Mutations in a minibinder against a PilT domain protein

An asparagine stood out at the binding site on the PilT protein domain protein from Thermodesulfobacteriota: set among hydrophobic side chains, it hydrogen-bonded directly to the backbone of an 85-residue helical minibinder. All structures here were computed models, and the effects on binding were predicted from them rather than measured.

Target sequence: MKEDRVFVDTNIWIYGLTESELEADKNKREISLLVLEELLKQQAQIFISIQVVNECHWNLVRKFELPDEKVVKLIHENVIKITNIVSLHLTTYMKANTLRIRYNLSFWDSLIVASALESNCSILYTEDMQDGQVIENRLKIVNPFSGI

Starting binder: NNKEKIERKIKEAIFEVNSFRFPLKLIKFEIEAIIKVVKKSKDEKLKEEKVKKLKELYEEVDKLEKEREKVKKKLKKLLKKLKKQ

Computed backbone of the complex, before any changes:
Amino acid sequence: MKEDRVFVDTNIWIYGLTESELEADKNKREISLLVLEELLKQQAQIFISIQVVNECHWNLVRKFELPDEKVVKLIHENVIKITNIVSLHLTTYMKANTLRIRYNLSFWDSLIVASALESNCSILYTEDMQDGQVIENRLKIVNPFSGI
Amino acid sequence: NNKEKIERKIKEAIFEVNSFRFPLKLIKFEIEAIIKVVKKSKDEKLKEEKVKKLKELYEEVDKLEKEREKVKKKLKKLLKKLKKQ
Repeated sequence: MKEDRVFVDTNIWIYGLTESELEADKNKREISLLVLEELLKQQAQIFISIQVVNECHWNLVRKFELPDEKVVKLIHENVIKITNIVSLHLTTYMKANTLRIRYNLSFWDSLIVASALESNCSILYTEDMQDGQVIENRLKIVNPFSGI
Repeated sequence: NNKEKIERKIKEAIFEVNSFRFPLKLIKFEIEAIIKVVKKSKDEKLKEEKVKKLKELYEEVDKLEKEREKVKKKLKKLLKKLKKQ
């Protein structure tokens, strides 16, 4: 039967993988974990790009002051093993530029959207775009934090 | 300084504890799925294969939970050291 194909943006991973003393971040952590755990339970195909992997690594090393060795292990066990990781190609760059202009997206957001479309995803989970927006009549933007 | 070194080790231990979350969840969801198949199936050979797989998965869960508890124990010791600073 058809399995859901979903793309999960960087902030969802960071909230789920890290601890914060701020109550708002604790709520976002719990929501992020619920989204990810439900996707695993439903056996959805979870997609990310190498951009998402790189951003996760950079955030954990730089902002949370974790050693590279431990970050590599954490990403391997909690991100890489449960996702389909797509590379960025010249075609991704070209599609991103079209989408950037058409939807007035930031460059980095347009790359994520292009990657999700190239992976035939129906949903993109992200904090940074308009919840409920539909891209190219087939990719729905879902901000799981929009009800906070 | 010694306080900063302890605090860094505490942060690392917390992230290490968290790193067991999705591996354990994945295995536990697989266990749940297999139990449903076993309960519904009339195929005794399939049931035997699935029960063998369940044993392997439960052993892996036990191993991972024991590893996580070792890190939690290390974290507790680090918190006591920090309190003494």

The binder met the target along its first helix. Binder Ser19 and Phe22 made the backbone bonds to that asparagine, target Asn78, while binder Phe15 and Phe29 extended the interface in either direction. Each candidate was compared with its parent, the best design up to that point.

K11H was predicted to be harmless but no improvement, and the parent was kept. Binder Lys11 had no stable contact, whereas histidine hydrogen-bonded to the backbone of target Phe64. A bond at the rim of an interface competes with water, which may be why it added so little.

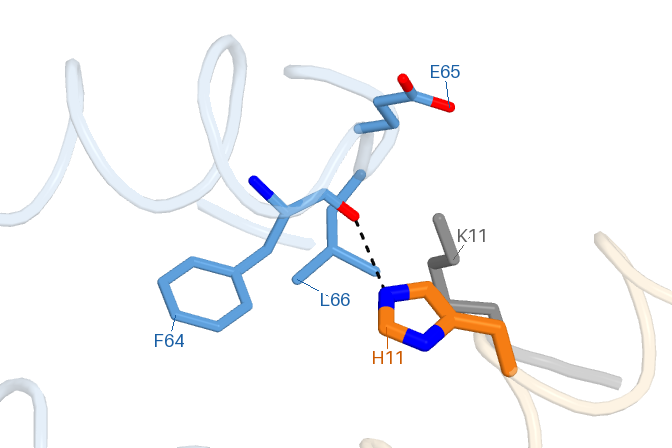
K11H is shown near target Phe64, Glu65 and Leu66, with the old side chain gray, the new one orange and target residues blue. Here and below, any dashes link polar atoms that lie close in one sampled model; the description keeps to bonds found in a majority of the models.

With R21Q, predicted affinity decreased. Binder Arg21 had rested against target Leu33 and formed a salt bridge with Glu37, despite the nearby positive charge of Arg29. The glutamine candidate could not be placed reliably, so loss of the charge pairing was only a plausible cause. Arginine stayed.

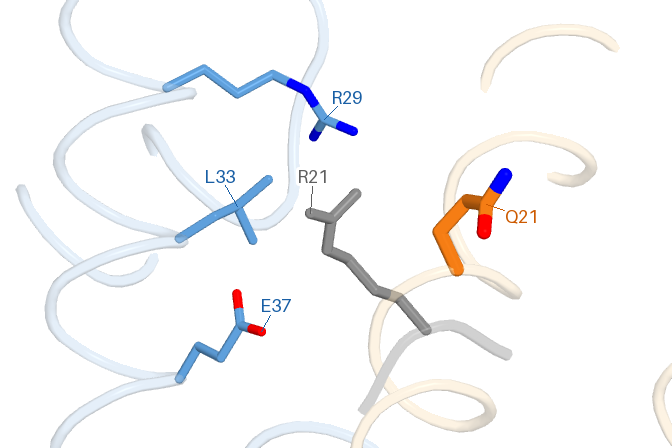
R21Q is shown with target Arg29, Leu33 and Glu37.

F29W was computed to be unfavorable and was dropped. Binder Phe29 had lain against target Leu40 and Lys41. The larger indole may have been hard to accommodate there, but there was no dependable model of the complex to confirm it.

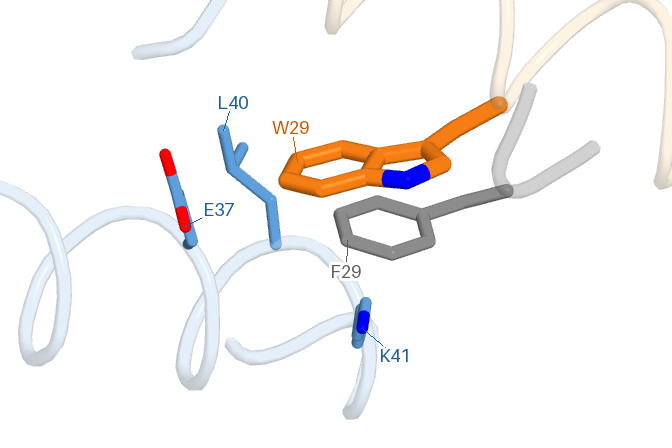
F29W appears beside target Glu37, Leu40 and Lys41.

L26A increased predicted affinity, and this candidate became the parent. Binder Leu26, one helical turn from Phe22, had made no consistent contact, yet the much smaller alanine packed against target Leu40. A methyl group probably let the helix settle where a longer side chain fitted poorly.

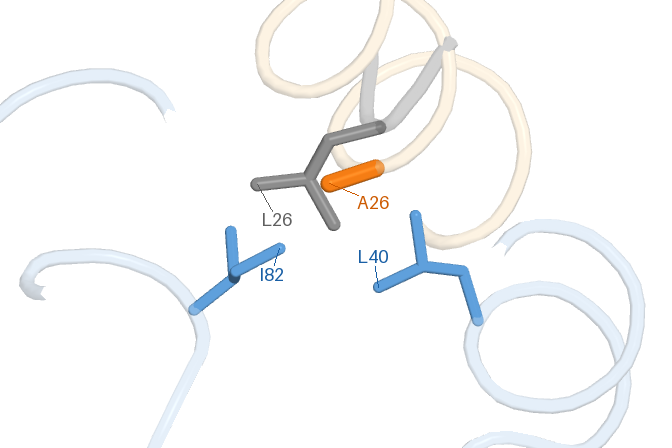
L26A is shown with target Leu40 and Ile82.

K74Y left predicted affinity essentially unchanged and was not retained. Binder Lys74, on the second helix, sat near another positive charge, target Lys70. Tyrosine removed that pairing and found no lasting contact of its own, suggesting that the repulsion had cost little.

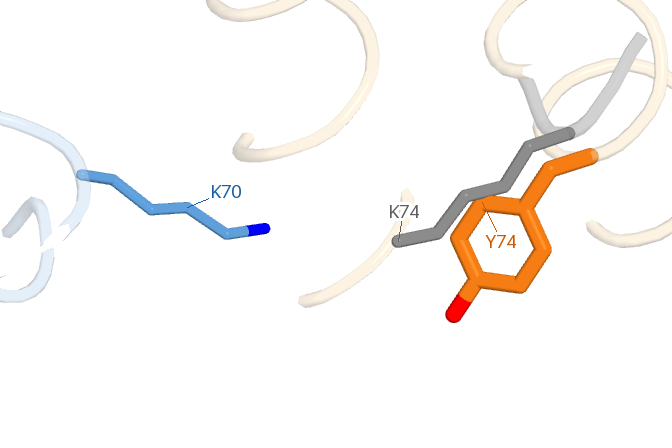
K74Y is shown near target Lys70.

F22Y was predicted to be very harmful and was rejected. In the parent, binder Phe22 nestled among target Trp13, Leu17, Leu33, Leu36, Asn78 and Ile82. The tyrosine candidate gave no trustworthy binding geometry. Its hydroxyl would add both length and polarity in a mostly hydrophobic pocket, a likely source of the penalty.

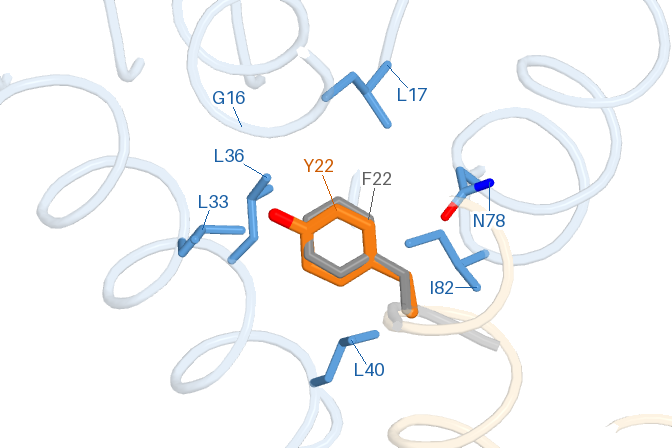
F22Y is drawn among target Leu17, Leu33, Leu36, Leu40, Asn78 and Ile82.

K74M was computed to be neutral, so the lysine remained. Like tyrosine, methionine took away the charge facing target Lys70 without engaging the target. Two different uncharged replacements thus pointed to a position of little importance.

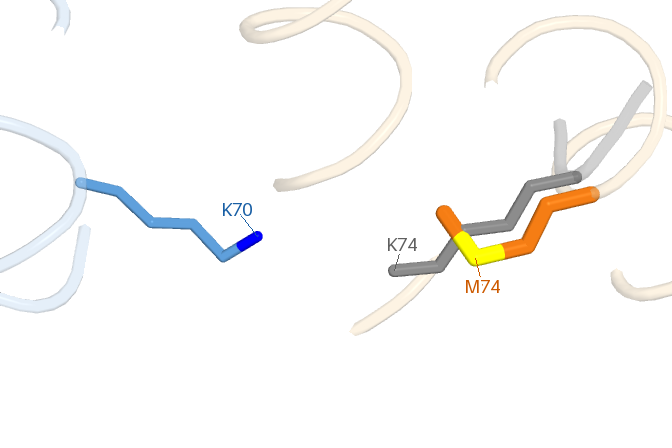
K74M appears near target Lys70.

F22L brought a large increase in predicted affinity and was carried forward with L26A. Leucine kept only target Leu33 and Leu36 from the ring's broad set of neighbors. Elsewhere, binder Arg21 gained a salt bridge with target Glu30, and binder Lys25 lost its bridge with target Glu37. The smaller aliphatic side chain may have let the helix seat more comfortably, since touching more residues need not mean fitting them better.

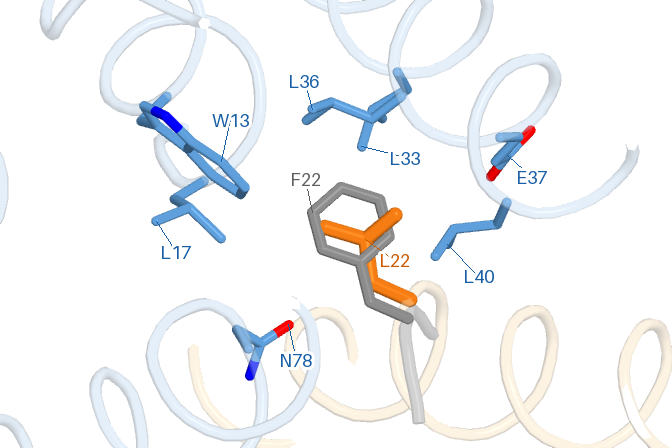
F22L is shown among target Trp13, Leu17, Leu33, Leu36, Glu37, Leu40 and Asn78.

I14T made no appreciable difference to predicted affinity and was set aside. Neither isoleucine nor threonine held a steady contact from this position on the binder's first helix, consistent with the tolerance for a more polar residue.

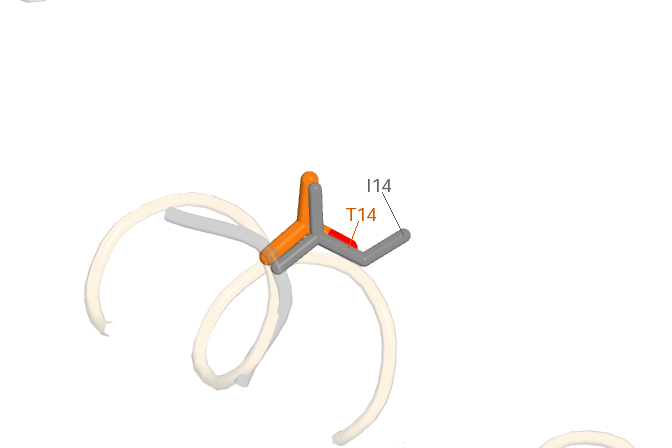
I14T is shown with no target residue close enough to be drawn.

E30S was predicted to be harmless, though not helpful, and the parent stood. Binder Glu30 only grazed target Gln43, and serine did the same. Neither charge nor length seemed to matter at this edge of the site.

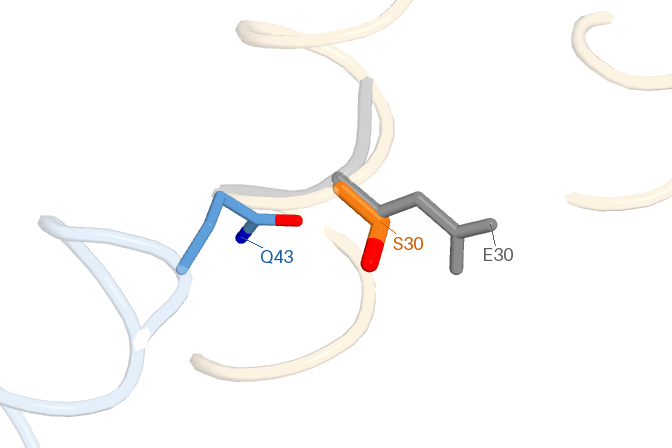
E30S is shown beside target Gln43.

For L22V, predicted affinity decreased, and leucine was kept. Binder Leu22 had packed against target Leu33 and Leu36, while valine merely brushed Leu33, Leu40, Asn78 and Ile82. Valine was probably too short to fill the pocket, and its beta branching is also less suited to a helix. Taken with the aromatic variants, this suggested a preference for intermediate size.

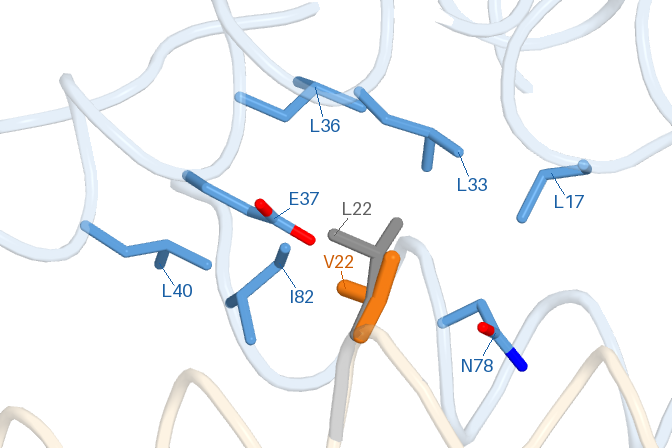
L22V is drawn with target Leu33, Leu36, Leu40, Asn78 and Ile82.

S19R was computed to be unfavorable and went no further. Arginine preserved the serine's contact with target Leu74 and its backbone bond to Asn78, but also lay against target Lys73. Bringing those positive charges together may have outweighed the extra packing, which included a new contact between binder Ile14 and target Glu19.

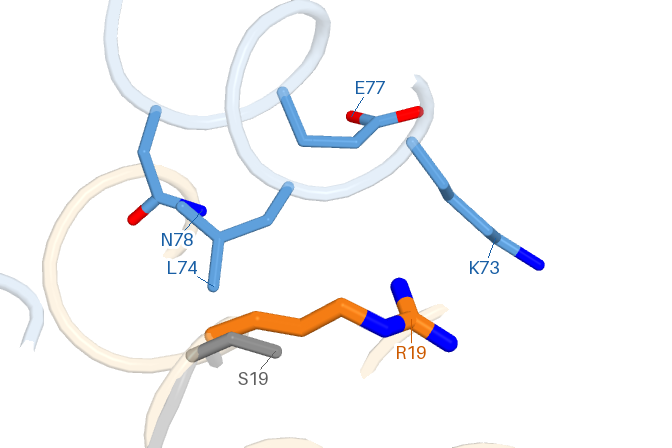
S19R appears with target Lys73, Leu74, Glu77 and Asn78.

P23T sharply decreased predicted affinity, so proline stayed. Binder Pro23 had fitted against target Glu77 and Asn78. Threonine exchanged that packing for a hydrogen bond to the Glu77 backbone, and binder Ile14 again reached target Glu19. Proline has no amide hydrogen and leaves a carbonyl in the preceding turn unpaired, so it may also have shaped the helix for its backbone bond to target Asn78.

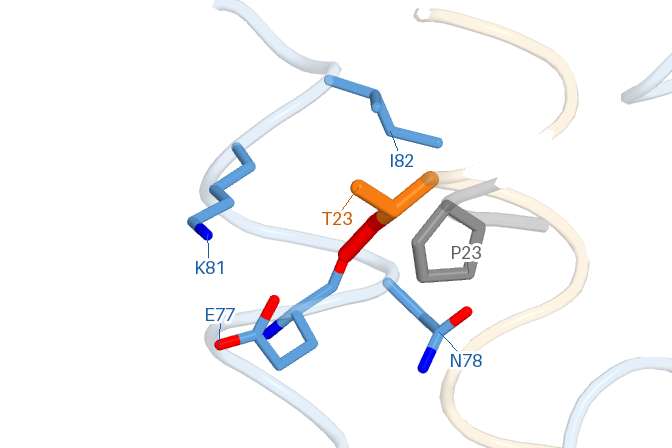
P23T is shown with target Glu77, Asn78, Lys81 and Ile82.

S19G was predicted to be neutral and was not adopted. Glycine gave up the contact with target Leu74 but kept the backbone bond to Asn78. Binder Glu16 gained packing against target Lys70, while binder Phe15 lost touch with target Thr18. The serine side chain appeared dispensable, as might be expected when the hydrogen bond comes from the main chain.

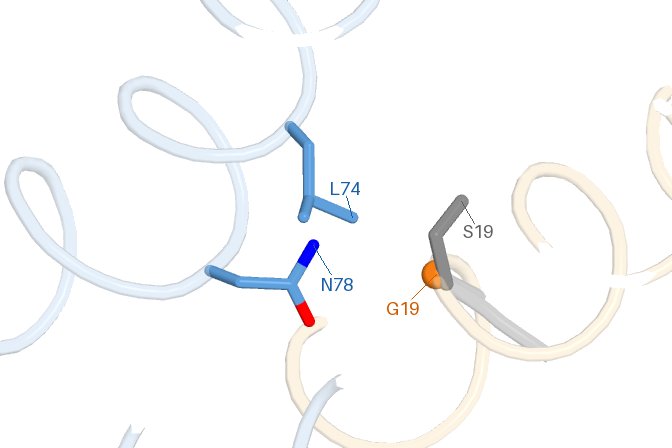
S19G is shown beside target Leu74 and Asn78.

A26Q was predicted to be harmful, and alanine was retained. Glutamine still touched target Leu40 and reached Ile82 as well, but binder Glu16 lost its salt bridge with target Lys70. Both leucine and glutamine had now fared worse than alanine, suggesting that bulk here disturbed the seating of the helix.

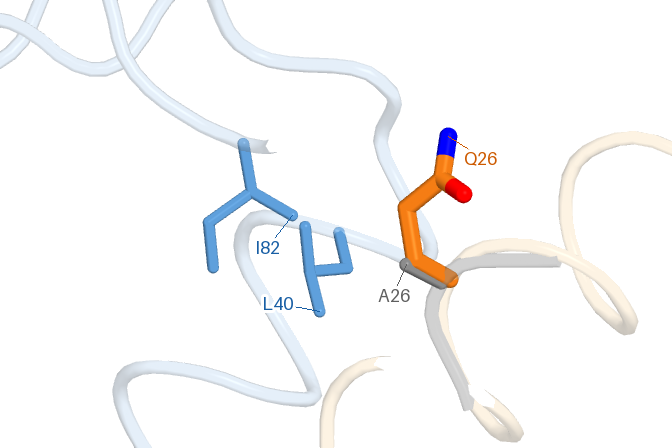
A26Q appears with target Leu40 and Ile82.

F29M lowered predicted affinity and was discarded. In this parent, binder Phe29 covered target Glu37, Leu40 and Lys41, and methionine no longer reached Glu37. The salt bridge from binder Glu16 to target Lys70 also disappeared, as did the contact of binder Ala33 with target Gln43. The cost may have come from this wider rearrangement more than from the local packing.

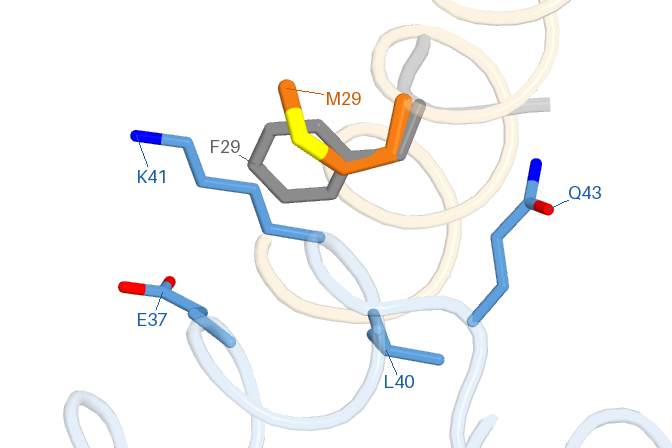
F29M is drawn with target Glu37, Leu40, Lys41 and Gln43.

F15Y was computed to be favorable and joined L26A and F22L in the new parent. Binder Phe15 had rested on the target loop residues Thr18 and Leu66. Tyrosine kept both, added packing against target Glu19 and hydrogen-bonded to its backbone. Binder Ile14 also met Glu19, although binder Glu12 lost a salt bridge with target Lys70 and binder Ser19 lost contact with target Leu74. The loop probably offered the hydroxyl a well-placed partner, which the pocket around binder position 22 may have lacked.

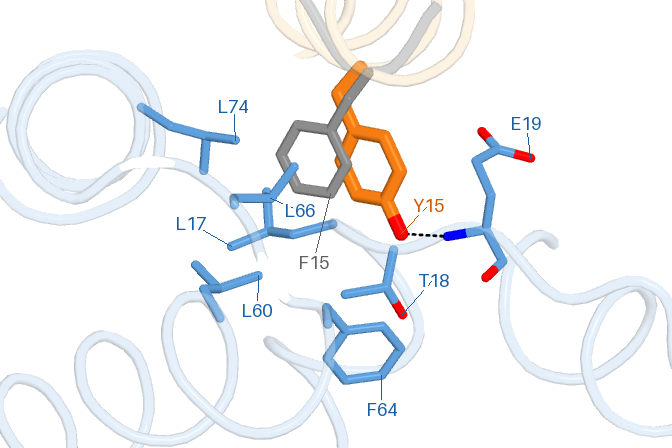
F15Y is shown among target Thr18, Glu19, Phe64, Leu66 and Leu74.

With F29S, predicted affinity stayed about level, and phenylalanine was kept. Serine only skimmed target Leu40, Lys41 and Gln43 in place of the ring's packing on Glu37, Leu40 and Lys41. Binder Lys25, however, came to lie against target Leu40 and may have compensated. The ring was therefore not essential in this parent, though the contacts did not fully explain why serine was tolerated when methionine and tryptophan had not been.

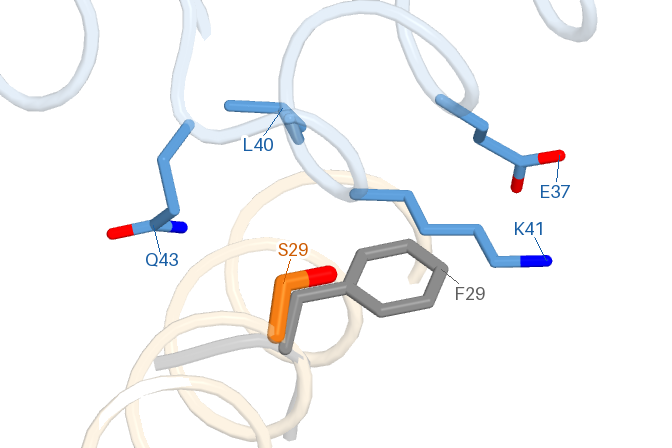
F29S appears beside target Glu37, Leu40, Lys41 and Gln43.

R68K was computed to be neutral and was not taken up. The mutation conserved a positive charge on the binder's second helix, where neither side chain made a persistent contact with the target.

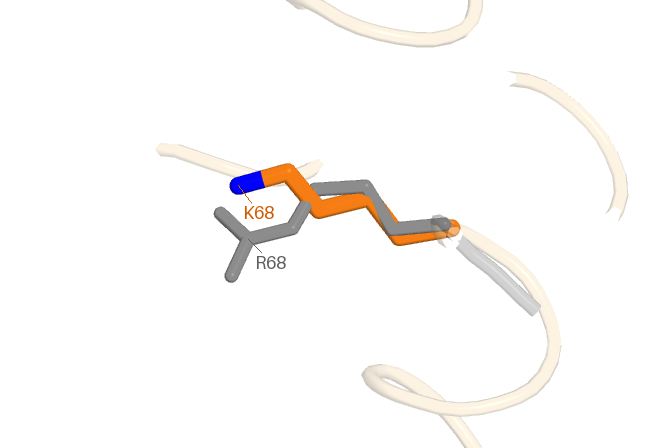
R68K is shown without target residues, as none lay close enough to draw.

The best design carried F15Y, F22L and L26A, and its predicted affinity was far higher than that of the starting binder. Its interface was modelled with confidence.

Final binder: NNKEKIERKIKEAIYEVNSFRLPLKAIKFEIEAIIKVVKKSKDEKLKEEKVKKLKELYEEVDKLEKEREKVKKKLKKLLKKLKKQ

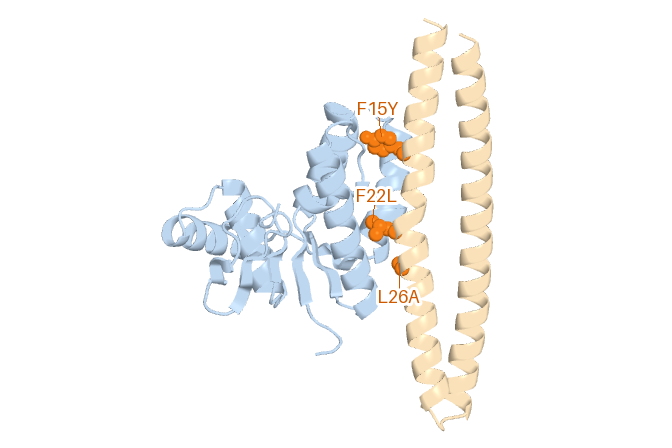
The whole final complex is shown with the target pale blue, the binder pale orange and the side chains that differ from the start as orange spheres.

Overall, the predictions favored a binder helix with closely sized side chains facing target Leu33, Leu36 and Leu40. Binder position 22 did best with leucine, ahead of both aromatic rings and the shorter valine, and position 26 did best with a small alanine. Proline was preferred at 23, against target Glu77 and Asn78, while either serine or glycine at 19 kept the backbone bond to Asn78. Around this core, the predictions favored binder Tyr15, which both packed and hydrogen-bonded at the target's Glu19 loop, and binder Arg21, which paired with target Glu30 and Glu37. Phenylalanine suited position 29, with serine a tolerated alternative.

The substitutions tried at binder positions 11, 14, 30, 68 and 74 made little difference. The changes most strongly disfavored were tyrosine in the hydrophobic pocket at 22 and threonine in place of Pro23. The predictions also argued against long side chains at 26, tryptophan or methionine at 29, uncharged glutamine at 21, and arginine at 19 beside target Lys73.